Designing an antibody against an ArsR-type helix-turn-helix protein

Our target is an ArsR-type helix-turn-helix domain protein from unclassified Candidatus Saccharibacteria. Its sequence is: MMNVRQVEKIVKGFANRRRIQILMIIENNPGITLYEIAQKAKIRFRNASEHTRKLAEAELIVKKYKAQTVEHRLTDRGRKALKFCRIIE

We begin with this antibody Fv: VH: QVQLQQSGPELVKPGASVKMSCKASGYTFTSYFIGWVKQRTGQGLEWIGEIVPRYGITYYNEKFKDKATLTADKSSNTAYMQLSSLTSEDSAVYFCAREDPRPSRGMDYWGQGTTVTVSS VL: DIELTQSPASLSASVGETVTITCRASGNADNNIAWYQQKQGKSPQLLVYKASNLADGVPSRFSGSGSGTQYSLKINSLQPEDFGSYYCQHDSEELTSTFGGGTKLEIK

Co-folded model of the target and the binder:
Amino acid sequence: MMNVRQVEKIVKGFANRRRIQILMIIENNPGITLYEIAQKAKIRFRNASEHTRKLAEAELIVKKYKAQTVEHRLTDRGRKALKFCRIIE
Amino acid sequence: QVQLQQSGPELVKPGASVKMSCKASGYTFTSYFIGWVKQRTGQGLEWIGEIVPRYGITYYNEKFKDKATLTADKSSNTAYMQLSSLTSEDSAVYFCAREDPRPSRGMDYWGQGTTVTVSS
Amino acid sequence: DIELTQSPASLSASVGETVTITCRASGNADNNIAWYQQKQGKSPQLLVYKASNLADGVPSRFSGSGSGTQYSLKINSLQPEDFGSYYCQHDSEELTSTFGGGTKLEIK
């Protein structure tokens, strides 16, 4: 049976044009840093930080912490979210 | 006790450069951002740009992109702004202010301002 | 880039009155509006962020409201220390921030 609360959390995580953009950026650049995400999305660093925080909370991406930076990769759920977006486009 | 202490007034000649400082205390400097604002006498506020001190990342208002250079020194908890090729239009008070790393939280603590006077 | 138009440019009022200052955005500001007070010769101070959230230490007689392109700052029961200039600010995620032209609130 579908857990509708969990599904709501996941959908809210990517129901935003910038977060969909960021998912595509991460898909095309596994291990990308926050600064690189901000540059490719043409948004400020703090806004990229907020969007990636929301994506991570929804388990659409994982963050890997390095000494001076954070690397971003899609989860399986993140890949499925993008597939859904392409289906309904 | 968050404080931003700015450097003293500057009297400079046209064509010169000036570098002012903004020393932070009472909080973890690398956990917040520093924005810069210009105010000419009797005029409103203009956003110049911001710096992310942890990484040295900067963003500029297009109007100031070729005028201002923002830097930060994490070891001294100090942000800097350099203004180049000064003209009379650059005579103003310049403020630094702290910005939350989360978006749209405003500029919550301000320095006292540095007055720059460009005289012929 | 969103331009902000504040109105009125200046306003005279008496202690105890209620005043409203408006900030109109040229496009949807998505509640990313902050309000500042600047007393003569002083630094600005944050009053409101995200359109309606009162900053720490700001008296409850100040309130912000609005959505879309129309935003307001309301000051109930003016006090002597409330006279000065007020600015709205839009914080765009697309690389810039913009201030409104300001509203000067003078004692009548």
């Amino acid at each position: 049976m579908m857990n509708v609360r969990q599904v709501e959390k996941i959908v809210k995580g990517f129901a935003n044009r910038r977060r969909i953009q960021i998912l595509m950026i991460i898909e095309n650049n596994p291990g990308i840093t926050l600064y690189e995400i901000a540059q490719k999305a043409k948004i400020r660093f703090r806004n990229a930080s907020e969007h990636t925080r929301k994506l991570a909370e929804a388990e659409l991406i994982v963050k890997k912490y390095k000494a001076q930076t954070v690397e971003h990769r899609l989860t399986d759920r993140g890949r499925k979210a993008l597939k859904f977006c392409r289906i309904i486009e | 006790q968050v404080q931003l202490q700015q450097s003293g007034p500057e009297l400079v000649k046209p064509g010169a450069s000036v570098k002012m400082s903004c020393k932070a205390s009472g909080y973890t400097f690398t956990s917040y951002f520093i924005g810069w604002v210009k105010q000419r006498t009797g005029q409103g506020l203009e956003w110049i740009g911001e710096i992310v001190p942890r990484y040295g990342i900067t963003y500029y208002n297009e109007k100031f992109k070729d005028k201002a250079t923002l830097t930060a020194d994490k070891s001294s908890n100090t942000a800097y702004m350099q203004l180049s090729s000064l003209t009379s239009e650059d005579s103003a008070v310049y403020f630094c202010a702290r910005e939350d790393p989360r978006p749209s939280r405003g500029m919550d603590y301000w320095g006292q301002g540095t007055t720059v006077t460009v005289s012929s | 880039d969103i331009e902000l138009t504040q109105s009125p440019a200046s306003l005279s009022a008496s202690v105890g009155e209620t005043v409203t200052i408006t900030c109109r955005a040229s496009g949807n500001a998505d509640n990313n509006i902050a309000w500042y007070q600047q007393k003569q010769g002083k630094s600005p101070q944050l009053l409101v962020y995200k359109a309606s959230n009162l900053a720490d230490g700001v008296p409850s007689r100040f309130s912000g409201s609005g959505s879309g392109t129309q935003y307001s700052l309301k000051i109930n029961s003016l006090q002597p220390e409330d006279f000065g200039s007020y600015y709205c600010q839009h914080d765009s995620e697309e690389l810039t921030s913009t201030f409104g032209g300001g509203t000067k609130l003078e004692i009548k």

The site combines helical residues R17, R18, Y35, F45, R46, N47, E50 and H51 with loop residues K42, I43 and R44. Target residues have no prefix, while H: and L: mark the antibody's heavy and light chains, each numbered sequentially. Every structure and outcome here is a computer prediction, untested by experiment.

Each variant is built on the current lead, initially the starting design, and compared with it. We open with H:V52T and H:Y59K in CDR-H2, and predicted affinity falls sharply. Both original residues lie against F45, and H:Y59 also touches R44 and hydrogen-bonds to the F45 backbone. The variant has no reliable pose, but polar replacements plausibly suit this aromatic patch poorly.

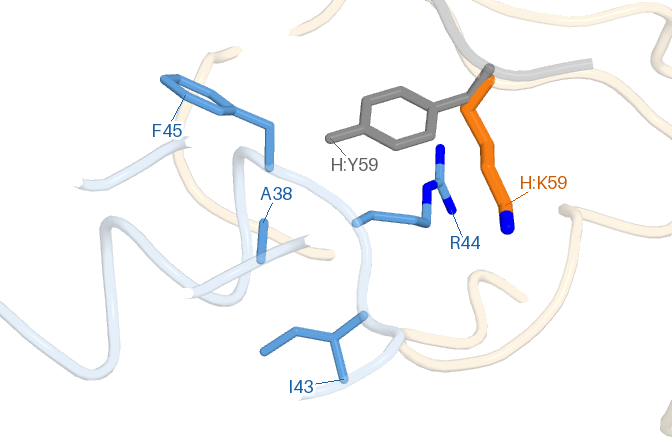
H:Y59K near R44 and F45, with the old side chain gray, the new one orange and target residues blue. Here and below, any dashes link polar atoms that lie close in one sampled model; the discussion ignores those that don't recur across predictions.

With H:P101Q in CDR-H3 and L:E94S in CDR-L3, the ranking is about level, and the lead stays. H:101 only grazes R46 either way. Serine gives up the glutamate's salt bridges to R17 and R18, which suggests these may be dispensable.

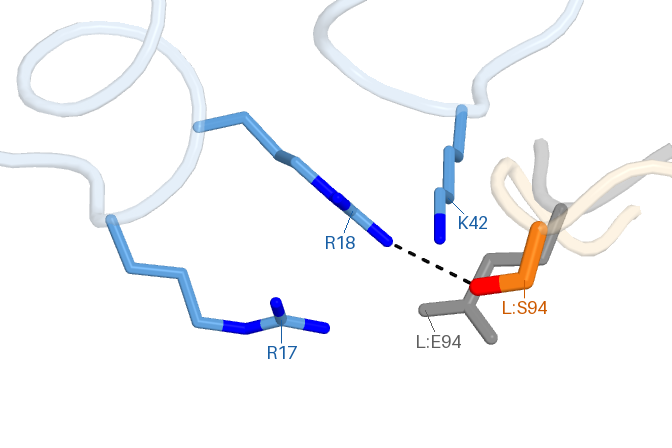
L:E94S beside R17, R18 and K42.

Pairing H:F33L in CDR-H1 with H:I57S in CDR-H2 is predicted to diminish binding greatly. The phenylalanine rests on R46, and the isoleucine on Y35 and F45. No dependable pose emerges, though serine would offer those rings little nonpolar surface.

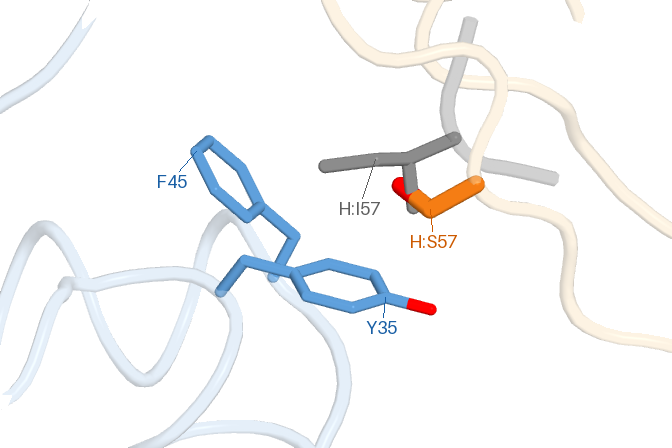
H:I57S with Y35 and F45.

Next come H:P103Y in CDR-H3 and L:L95F in CDR-L3, which rank far worse. The proline fits against R46, N47 and E50, and the leucine against K42, I43 and R44. Larger rings may crowd these places, but the model cannot place the variant with confidence.

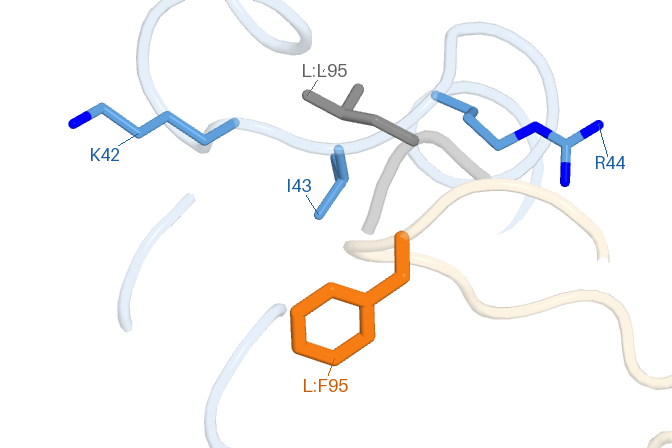
L:L95F laid onto the earlier pose, near K42, I43 and R44.

For H:Y59F with H:P103G, predicted affinity drops steeply. Phenylalanine lacks the hydroxyl for bonding to the F45 backbone, while glycine removes proline's packing surface and stiffness. The pose is uncertain, and we cannot separate the two effects.

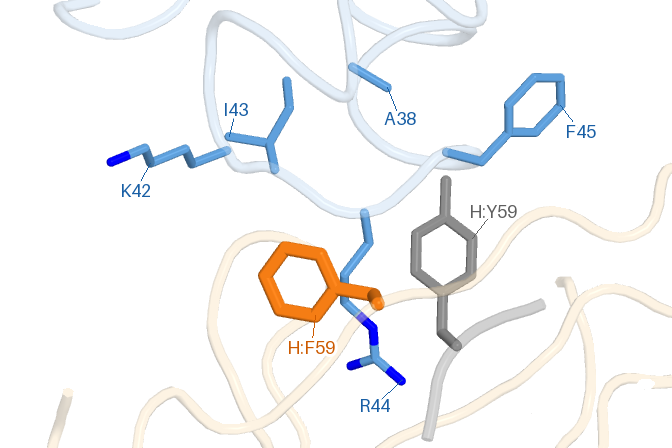
H:Y59F with R44 and F45.

Swapping in H:F33D and H:R105Y leaves the ranking essentially unchanged, so neither is kept. Aspartate replaces packing on R46 with a salt bridge, perhaps an even trade. H:105, in CDR-H3, has no steady target contact before or after.

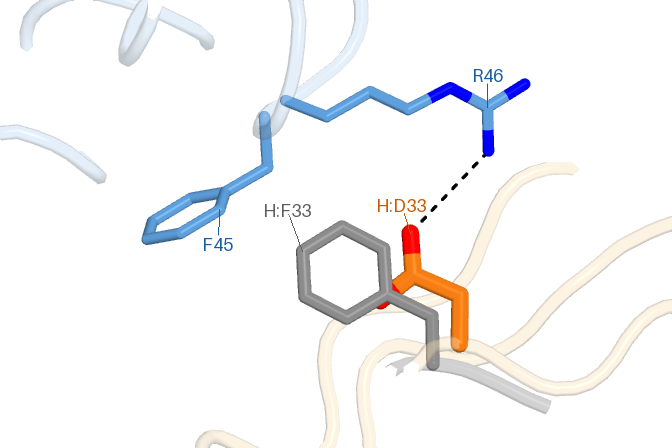
H:F33D beside F45 and R46.

H:E50W in CDR-H2 and L:S92W in CDR-L3 together rank much worse, with no trustworthy pose. The glutamate forms salt bridges with R44 and R46, and the serine makes a backbone hydrogen bond with R44. Tryptophans remove the negative charge and probably crowd the arginines.

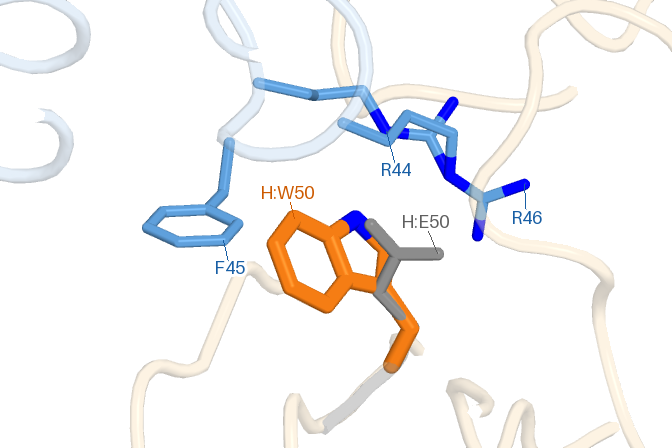
H:E50W laid onto the earlier pose, with R44, F45 and R46.

Now take H:Y59M with L:T96S in CDR-L3: predicted affinity rises, and this becomes the current lead. Methionine gives up tyrosine's hydrogen bond and R44 contact but packs against Y35 and F45, as suits a flexible nonpolar chain. L:96 loses its faint touch on R44, and framework residue H:W47 now meets that arginine. Either swap could be responsible.

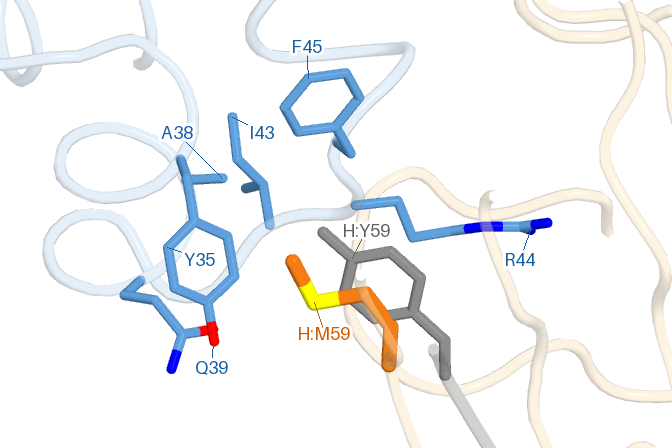
H:Y59M among Y35, R44 and F45.

Adding L:D91E and L:L95I, both in CDR-L3, is predicted to boost binding, and both carry forward. Aspartate pairs with R44, whereas the longer glutamate lies along R44 and reaches R46 for its salt bridge. Isoleucine keeps leucine's contacts with I43 and R44 but lets go of K42. H:M59 shifts from Y35 to R44, and L:S96 gains a backbone hydrogen bond with R44. Closer enclosure of that arginine may explain the gain.

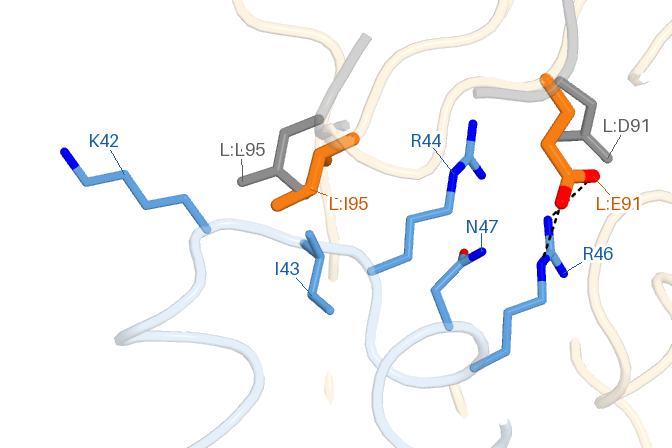
L:D91E and L:L95I around I43, R44 and R46.

The variant with H:I57L and L:E91R ranks far worse. Leucine still covers Y35 and F45, so suspicion falls on the arginine, which replaces a salt bridge with positive charge beside R44 and R46. R44 also loses its hydrogen bonds with L:S92 and L:S96.

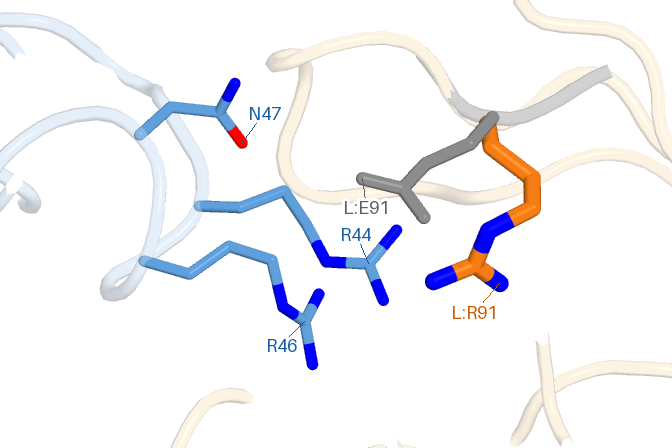
L:E91R with R44, R46 and N47.

H:P101K and H:P103K bring a large fall in predicted affinity. Both prolines sit by R46, with H:P103 making the substantial contact. Lysines could loosen the loop and repel that arginine, although no convincing pose is available to show it.

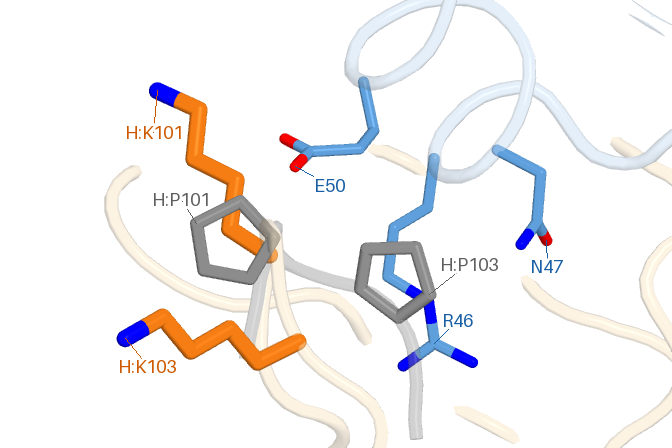
H:P101K and H:P103K near R46, N47 and E50.

H:F33D returns, now with H:P53T in CDR-H2, and the pair ranks better, becoming the current lead. This time aspartate only brushes R46, where phenylalanine packed. H:53 has no steady target contact in either form, and H:D100 loses a backbone hydrogen bond with R46. These contacts do not explain the improvement.

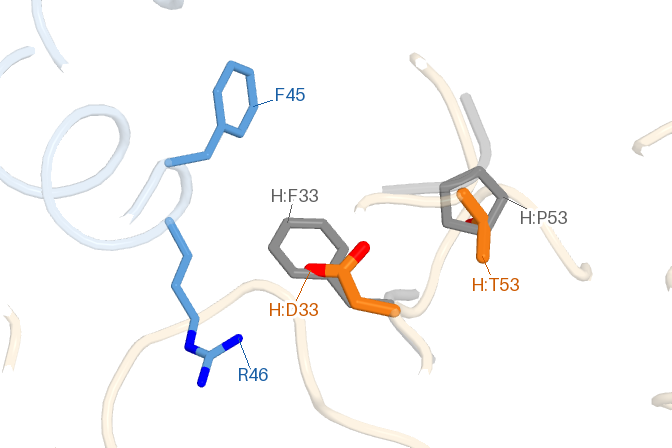
H:F33D and H:P53T, with F45 and R46.

When we combine H:E99Q in CDR-H3 with L:E91D, predicted affinity falls. Neutral glutamine gives up the salt bridge to R46, and H:E50 loses its bridge there too. The aspartate at L:91 pairs with both R44 and R46, but apparently does not compensate.

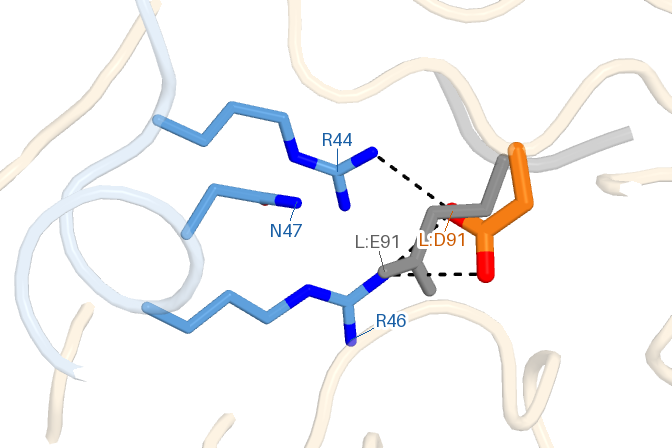
L:E91D with R44, R46 and N47.

Restoring two starting residues through L:E91D and L:S96T ranks much worse. The shorter acid pairs with R44 instead of R46, and threonine loses serine's backbone hydrogen bond. H:W47, L:I95 and L:S97 all lose hold of R44, suggesting that the fit around it depends on small differences in shape.

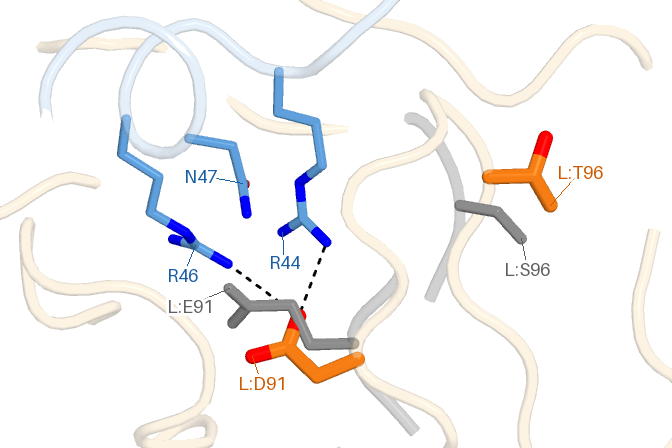
L:E91D and L:S96T near R44 and R46.

H:M59R with L:S96R is expected to diminish binding severely. The heavy-chain arginine abandons methionine's packing on R44 and F45 and merely skims the target, while the light-chain one loses the hydrogen bond with R44. Positive charge seems poorly suited to these surroundings.

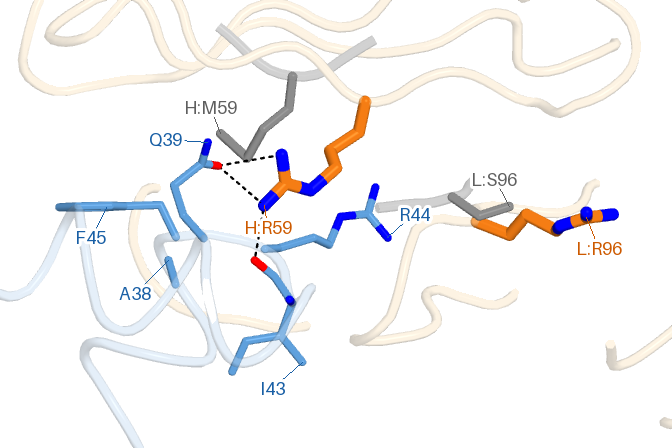
H:M59R and L:S96R around I43, R44 and F45.

With L:E91S and L:S97R, both in CDR-L3, predicted affinity plunges. Serine cannot keep the salt bridge to R46, and arginine replaces a hydrogen bond to R44 with like charge nearby. The pose shifts, possibly through repulsion, and H:W47 and H:M59 come away from R44.

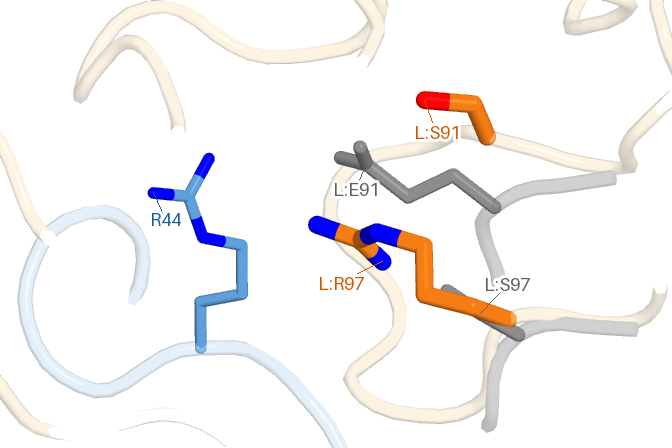
L:E91S and L:S97R near R44, with the old binder laid onto the new pose.

The swaps H:P103Q and L:I95Q rank far worse. At H:103, glutamine retains the contact with E50 but loses R46 and N47. At L:95, it leaves I43 and hardly reaches R44. New polar contacts with E50 elsewhere do not seem to replace that compact packing.

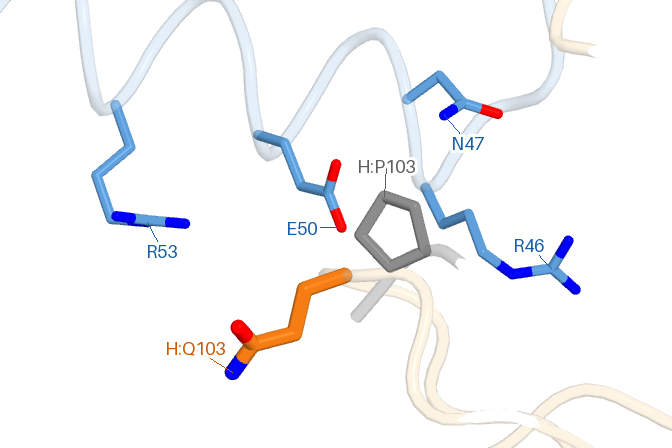
H:P103Q with R46, N47 and E50.

Combining H:P103Y with L:E94H lowers predicted affinity greatly and leaves the pose unresolved. Histidine removes the acid that pairs with R17 and R18. Since serine was tolerated there earlier, losing the proline against R46, N47 and E50 is the likelier cause.

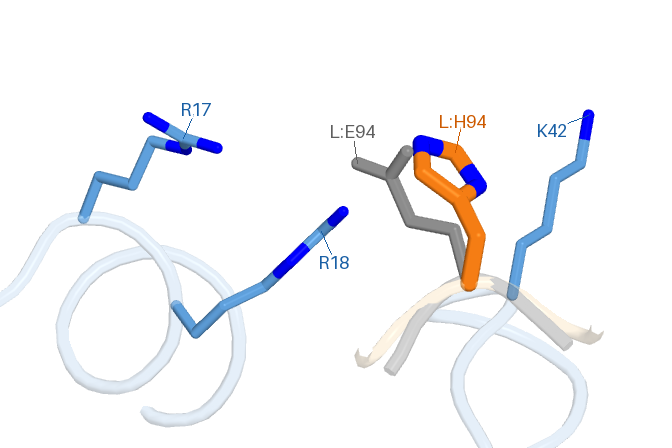
L:E94H beside R17, R18 and K42.

The best design overall carries H:F33D, H:P53T, H:Y59M, L:D91E, L:L95I and L:T96S. It ranks far better than the start and has a confidently predicted interface. Its sequence is: VH: QVQLQQSGPELVKPGASVKMSCKASGYTFTSYDIGWVKQRTGQGLEWIGEIVTRYGITMYNEKFKDKATLTADKSSNTAYMQLSSLTSEDSAVYFCAREDPRPSRGMDYWGQGTTVTVSS VL: DIELTQSPASLSASVGETVTITCRASGNADNNIAWYQQKQGKSPQLLVYKASNLADGVPSRFSGSGSGTQYSLKINSLQPEDFGSYYCQHESEEISSTFGGGTKLEIK

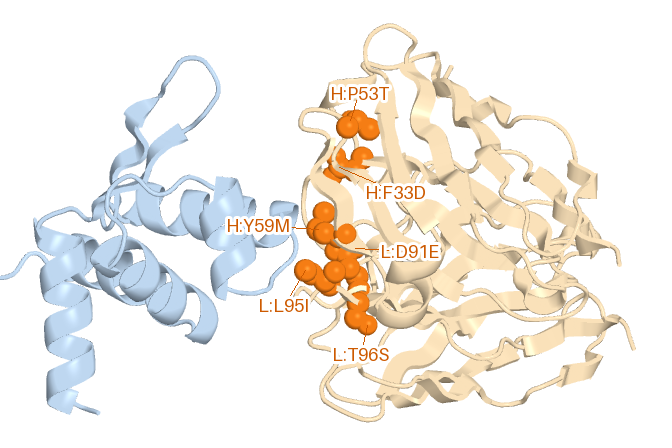
The final complex, with the target pale blue, the binder pale orange and side chains that differ from the start as orange spheres.

So what does this target want? The predictions favor acids around R44 and R46, with glutamates at H:50, H:99 and L:91. They also favor a close fit around R44, with packing from H:W47, H:M59 and L:I95 and hydrogen bonds from the small serines L:S92, L:S96 and L:S97. F45 is best served by nonpolar or aromatic side chains at H:52, H:55, H:57 and H:59, with H:I57 also covering Y35.

Keep proline at H:103, since every variant replacing it ranks far worse, though always with a second swap. L:E93 contacts R18, I43, R44, N47 and H51 but is never varied, while the charge at L:94 looks less important. Above all, the predictions argue against new positive charges near the arginines, bulky rings in the close-fitting positions, and polar replacements for the residues that pack on F45 and I43.